# Nanobody design against bis(5'-nucleosyl)-tetraphosphatase

The target was bis(5'-nucleosyl)-tetraphosphatase [asymmetrical] from Endomicrobiia.

Target sequence: MLKEFSCGAVVYKVESGQPVFLLVFSKRNGNWGFPKGHIESGETEKSAAKREIFEETGISEIEFVGNFRAEDTYIISGALKETKDKPVEKHSVYFLAKALIETEKYDVNEISEVAWFNKADAKNKLSFENQKKMLELANEAIIKTEGI

Starting nanobody, numbered sequentially like the target: QVQLVESGGGSVQAGGSLRLSCAASGNTFSIVFMGWFRQGPGKEREGVASIGWSSGRTYYTDSVKGRFTISQDNAKNTIYLQMNSLKPEDTAMYFCAGRFRRRLSPGNTIDRIYWGRGTQVTVSS

Predicted structure:
Amino acid sequence: MLKEFSCGAVVYKVESGQPVFLLVFSKRNGNWGFPKGHIESGETEKSAAKREIFEETGISEIEFVGNFRAEDTYIISGALKETKDKPVEKHSVYFLAKALIETEKYDVNEISEVAWFNKADAKNKLSFENQKKMLELANEAIIKTEGI
Amino acid sequence: QVQLVESGGGSVQAGGSLRLSCAASGNTFSIVFMGWFRQGPGKEREGVASIGWSSGRTYYTDSVKGRFTISQDNAKNTIYLQMNSLKPEDTAMYFCAGRFRRRLSPGNTIDRIYWGRGTQVTVSS
Repeated sequence: MLKEFSCGAVVYKVESGQPVFLLVFSKRNGNWGFPKGHIESGETEKSAAKREIFEETGISEIEFVGNFRAEDTYIISGALKETKDKPVEKHSVYFLAKALIETEKYDVNEISEVAWFNKADAKNKLSFENQKKMLELANEAIIKTEGI
Repeated sequence: QVQLVESGGGSVQAGGSLRLSCAASGNTFSIVFMGWFRQGPGKEREGVASIGWSSGRTYYTDSVKGRFTISQDNAKNTIYLQMNSLKPEDTAMYFCAGRFRRRLSPGNTIDRIYWGRGTQVTVSS
């Protein structure tokens, strides 16, 4: 089976003592999710995640938090030229990233919606159980790191 | 819904100056940033300058640094682009754009990008 590799992050900030999470709406899939995208030639996982966060949300100043690294694997229709409309094994890696400065510079293209949600509402927006579990793990790591 | 209205475009001789304005209007929003984009004949749209609303921090593409100045009037939800030492390669349709945030409920916000219709700038030799 063909394989595709993506990197992204659970992106957060702290507002009024509470974590809020950044979700993006995928026009292709019709659902909310964490920012992520395919790894390009010569990138590390973290450099790919940082690039995709910037491309999808405009946030360029982030800090990767702790040693948080979560993997997700599932079968989906391919999105690359060589895998399009074929079943592929999708491997996604997610880091935890604190947004340090909200977007002040943009190189936007086709962003439909980007939104910040508290944990409960982010969990409700996420379509897949693995994403909901990842959100809970990220929240636990944030609380520990931020002392909240 | 947010509307962006540009003004100040026109024709000018090389070396001249123009000042663009863009006013944002609409219901219940906060501005994250606003900026200027341009699209010349046969070219892709490119960013020119932007300003972070709360910070006032500015960004410029290299080809306009030292010649163009972006500024804001927070009370009027307006940005300006002062364009000095204009060159024929600055000829383009200039678009105002911005990222606007609406609070949905406590801890929940949504951002959207809005674009103006554009204003033409033509610089003759």

All structures and binding effects here were predicted by computation, and none was measured in an experiment.

## The base of CDR3, CDR1 and CDR2

Applied to the starting nanobody, R99N was predicted to be detrimental to binding. The binder's Arg99, at the base of CDR3, had hydrogen-bonded to the backbone of the target's Thr57. With asparagine there, the complex could not be modelled reliably. The shorter, uncharged side chain may have lacked the reach or charge that this acidic surface favored.

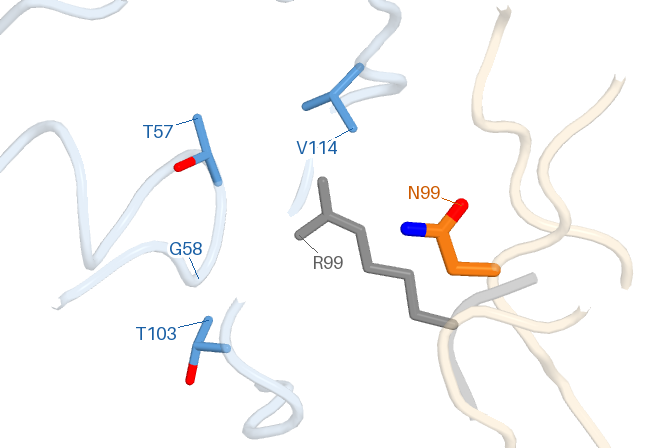
R99N near the target's Thr57, Gly58, Thr103 and Val114, with the old side chain in gray, the new one in orange and target residues in blue. Here and below, any dashes link polar atoms that lie close in one sampled model; the text counts only contacts that most of the models share.

The S55A variant was judged inconsequential for predicted binding. Ser55 in CDR2 had hydrogen-bonded to the target's Glu104, whereas alanine, lacking the hydroxyl, made no lasting contact. The binder's Tyr59 also came off Glu104, and its Ile110 off the target's Glu113. These contacts apparently contributed little, and the starting design remained the current lead.

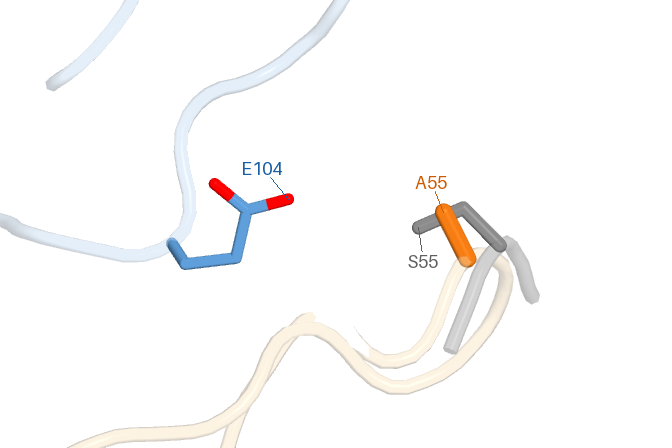
S55A beside the target's Glu104.

Once F33P was introduced, the predicted interaction weakened. Phe33 in CDR1 had rested against the target's Thr103, Glu104 and Tyr106, and the proline variant had no dependable binding position. Proline removes the broad aromatic face and restricts the backbone, and either change could have been responsible.

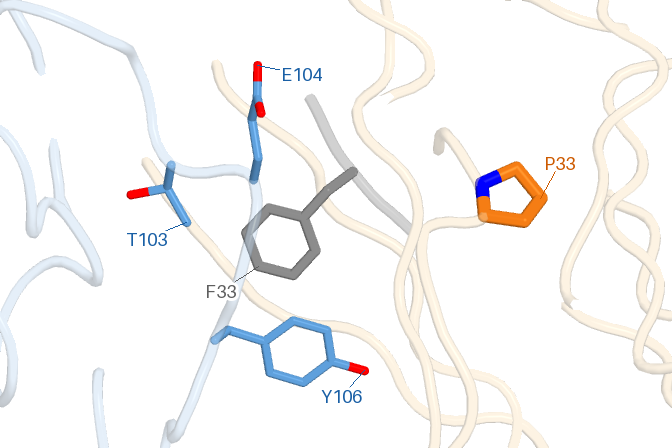
F33P overlaid on the earlier design's pose, with the target's Thr103, Glu104 and Tyr106.

G52L was predicted to be neutral for binding and was not carried forward. Gly52 in CDR2 had only grazed the target's Glu104, while leucine lay against both Thr103 and Glu104. However, the binder's Ser55 lost its hydrogen bond to Glu104, and its Ile110 lost contact with the target's Glu113. There seemed to be room for a larger residue, but little reward for placing a hydrocarbon against this polar patch.

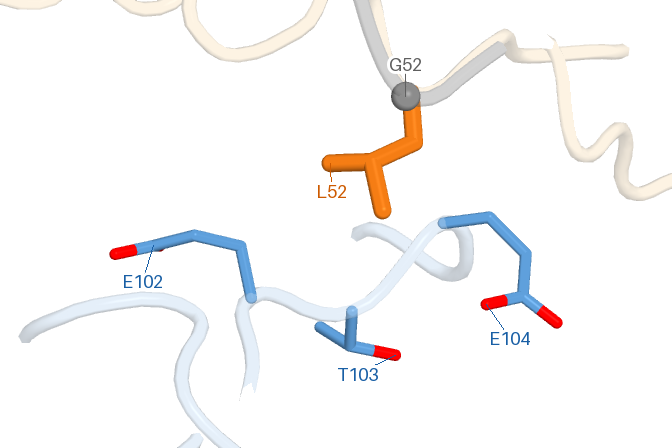
G52L beside the target's Glu102, Thr103 and Glu104.

For the R99Q variant, the computed verdict was detrimental. In place of a complex with the binder's Arg99 bonded to the target's Thr57 backbone, there was again no reliable arrangement. Glutamine is longer than asparagine and can also donate hydrogen bonds, so the two results suggested that a neutral amide could not supply arginine's full length or positive charge.

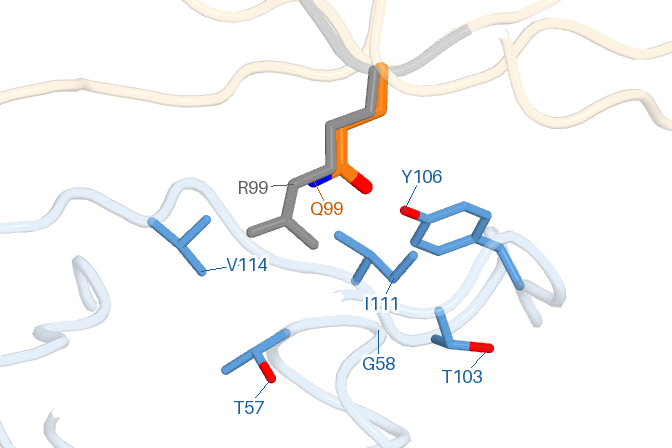
R99Q with the target's Thr57, Gly58, Thr103, Tyr106, Ile111 and Val114.

With G35R in place, predicted binding weakened. Gly35, at the end of CDR1, had made only glancing contact with the target's Tyr106, and the arginine variant could not be placed with confidence. A long, charged side chain may have crowded the space between the binder's framework and this target loop.

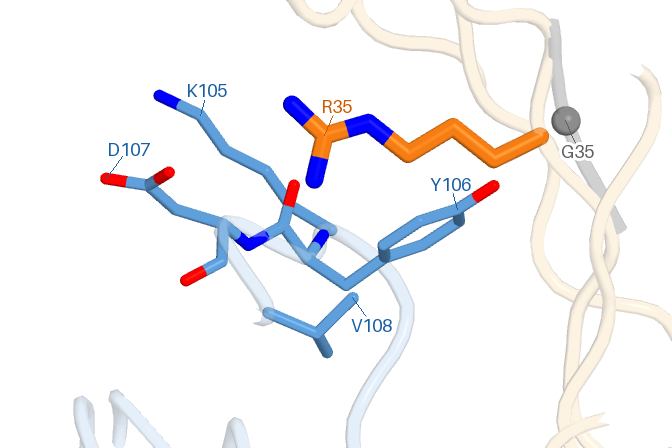
G35R overlaid on the earlier design's pose, facing the target's Lys105, Tyr106, Asp107 and Val108.

## The middle of CDR3 and the CDR2 turn

N108V was predicted to harm binding. Asn108 in CDR3 had sat against the target's Phe117 and Asp121, hydrogen-bonding to both Asp121 and the backbone of Asn118. The valine variant gave no trustworthy model of the complex. Valine's side chain cannot form hydrogen bonds, so the site probably needed a polar group as well as a close fit.

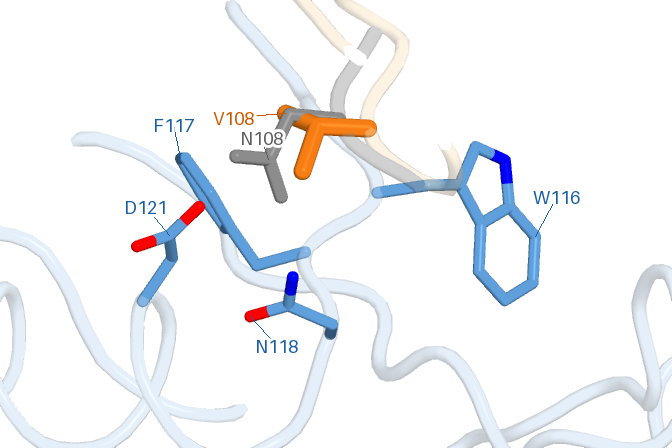
N108V with the target's Trp116, Phe117, Asn118 and Asp121.

The S55K variant came out about level with the current lead in predicted binding and was not kept. Where serine had hydrogen-bonded to the target's Glu104, lysine lay against it and bonded through its own backbone, forming no salt bridge. The binder's Ser54 gained a bond to Glu104 and its Arg99 met the target's Tyr106, but its Phe37, Ser50 and Ile110 each lost a contact. As with alanine, the side chain at position 55 seemed to matter little.

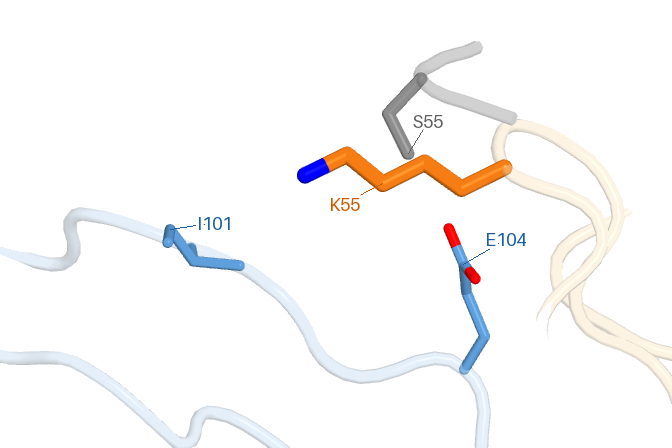
S55K near the target's Ile101 and Glu104.

Once G107V was introduced, the predicted interaction strengthened greatly, and this variant became the current lead. Gly107 in CDR3 had made a backbone-to-backbone hydrogen bond with the target's Asn118. Valine instead nestled against the target's Glu15, Gln18 and Val20, and the binder's Ile110 gained contact with the target's Trp32. The binder's Ser50 lost its bond to the target's Glu104 backbone, and its Arg101 moved away from the like-charged Lys13 of the target. Valine probably covered a patch that glycine had left bare, with Val20 and the hydrocarbon portions of the polar side chains providing a nonpolar seat.

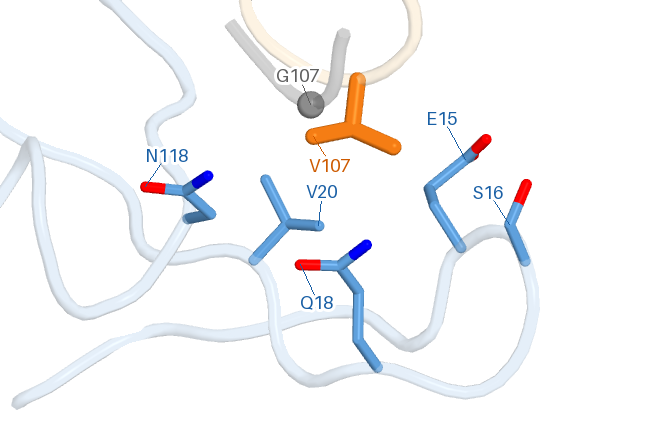
G107V with the target's Glu15, Ser16, Gln18, Val20 and Asn118.

Applied to the current lead, S54K was predicted to be neutral and was set aside. Ser54 in CDR2 had just brushed the target's Glu104, and lysine found no stable partner. An unfavorable approach between the binder's Asp111 and the target's Glu102 disappeared without evident benefit. The lysine probably remained in solvent, where its charge would add little.

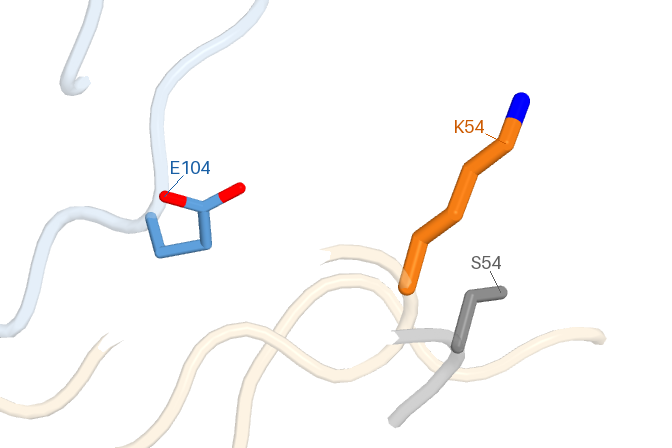
S54K near the target's Glu104.

## The descending side of CDR3 and the base of CDR2

For the I113A variant, the computed verdict was beneficial, and it became the current lead, carrying G107V/I113A. The binder's Ile113 in CDR3 had scarcely reached the target's Ile111 and Ser112. Alanine settled against that isoleucine and made a backbone hydrogen bond to the target's Glu113. The binder's Phe33 and Phe37 also closed onto the target's Ile111, with Phe33 leaving Tyr106, while its Tyr59 moved from the target's Lys105 to Tyr106. Removing bulk seemed to let the surfaces approach and form a hydrophobic cluster.

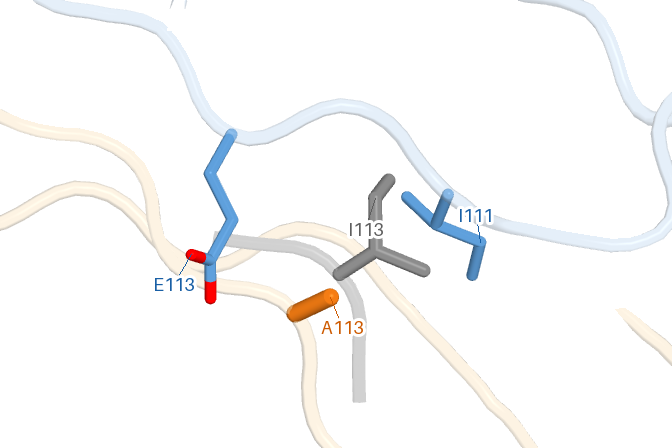
I113A against the target's Ile111 and Glu113.

With S50D introduced, predicted binding weakened sharply. Ser50 in CDR2 had been only marginally in contact with the target's Lys105. Aspartate formed a salt bridge with that lysine and hydrogen bonds to the target's Ser60 and Tyr106, but the nanobody now sat in a different position. These attractive local contacts apparently did not compensate for giving up the earlier fit.

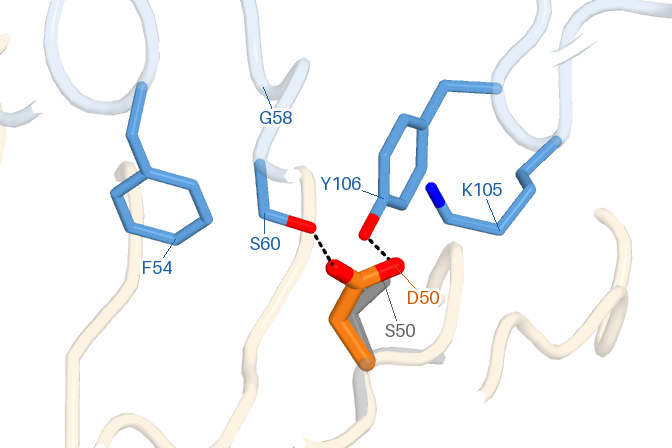
S50D with the old binder overlaid on the new pose, near the target's Phe54, Gly58, Ser60, Lys105 and Tyr106.

T109R was predicted to benefit binding, and the current lead became G107V/T109R/I113A. Thr109 in CDR3 had paired with the target's Trp116 through the backbone. Arginine kept that bond, lay against the tryptophan and formed a salt bridge with the target's Glu102, which probably outweighed its proximity to the target's positive Lys13. Elsewhere, the binder's Val32 replaced Phe33 against the target's Glu104, Phe33 returned to the target's Tyr106 as Tyr59 left it, and Ser50 bonded to the Tyr106 backbone. The binder's Arg99 lost its bond to the target's Thr57, so that particular bond was evidently dispensable in this design.

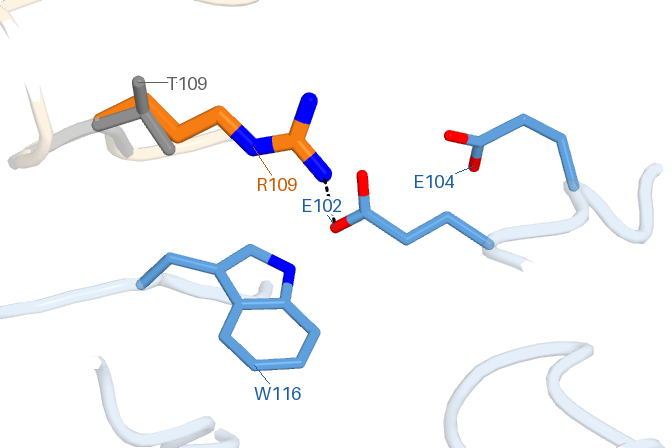
T109R with the target's Glu102, Glu104 and Trp116.

The D111I variant was judged strongly detrimental to predicted binding. The binder's Asp111 in CDR3 had rested on the target's Val114 and paired with its backbone, while lying close to the like-charged Glu104. Isoleucine removed that charge and might have suited a neighboring valine, yet no reliable complex emerged. The contacts did not explain the size of the loss.

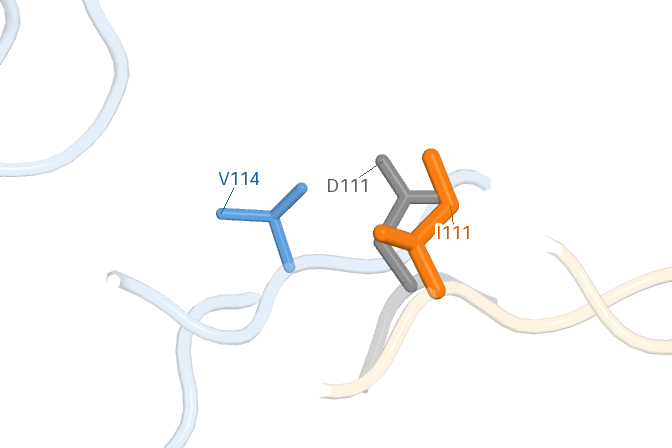
D111I overlaid on the earlier design's pose, beside the target's Val114.

Once D111L was introduced, the predicted interaction also weakened sharply, leaving the current lead unchanged. Where the binder's aspartate had paired with the target's Val114, leucine left the binding position uncertain. Unlike isoleucine, leucine does not branch next to the backbone, so that feature alone could not account for both results. Aspartate may have helped hold the arginine-rich CDR3 in shape, or both replacements may have been too bulky.

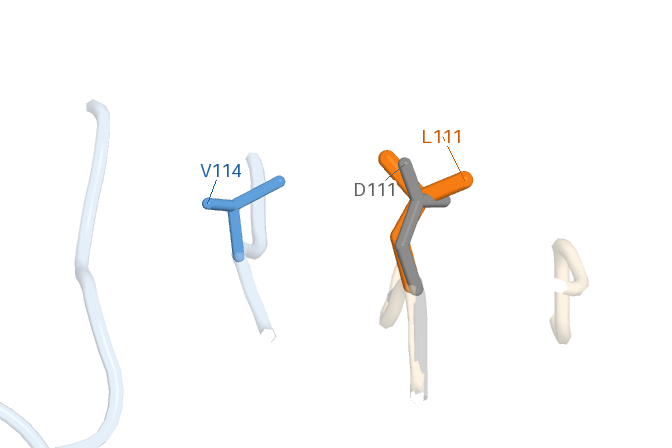
D111L overlaid on the earlier design's pose, beside the target's Val114.

## The whole interface

The best design was G107V/T109R/I113A, with all its edits in CDR3. Its predicted binding was far better than that of the starting nanobody, and its interface was modelled with confidence.

Final sequence: QVQLVESGGGSVQAGGSLRLSCAASGNTFSIVFMGWFRQGPGKEREGVASIGWSSGRTYYTDSVKGRFTISQDNAKNTIYLQMNSLKPEDTAMYFCAGRFRRRLSPVNRIDRAYWGRGTQVTVSS

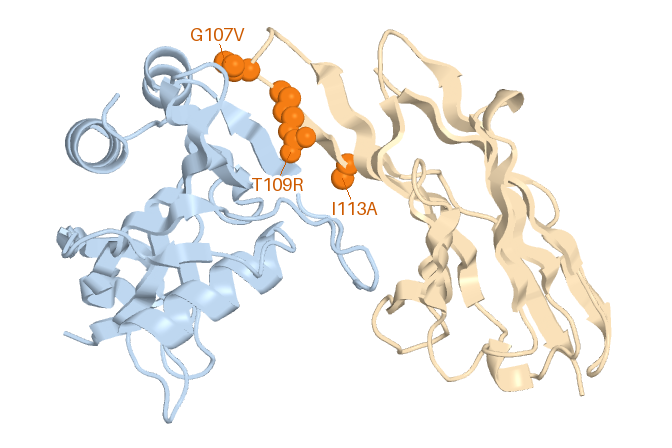
The final complex, with the target in pale blue, the binder in pale orange and the side chains changed by G107V/T109R/I113A as orange spheres.

## What this target wanted from a binder

The predictions favored a CDR3 running along the target's Glu113–Phe117 strand, with backbone hydrogen bonds from binder positions 109, 111 and 113. Along that stretch, they favored a compact hydrophobic residue at 107 for the target's Val20 patch, and asparagine at 108 for the target's Asp121 and Asn118 backbone. A long, positive side chain at 109 could both cover the target's Trp116 and reach its Glu102. Aspartate was preferred at 111, and a small residue at 113 appeared to let the binder's Phe33 and Phe37 gather around the target's Ile111.

The predictions also favored keeping the aromatic ring at binder position 33 and arginine at 99, which in the final model touched the target's Ile111 and formed a salt bridge with its Glu104. The edits tried at CDR2 positions 52, 54 and 55 made little difference. The changes to avoid, by prediction, were neutral amides at 99, proline at 33, arginine at 35, aspartate at 50, valine at 108 and bulky hydrophobic residues at 111.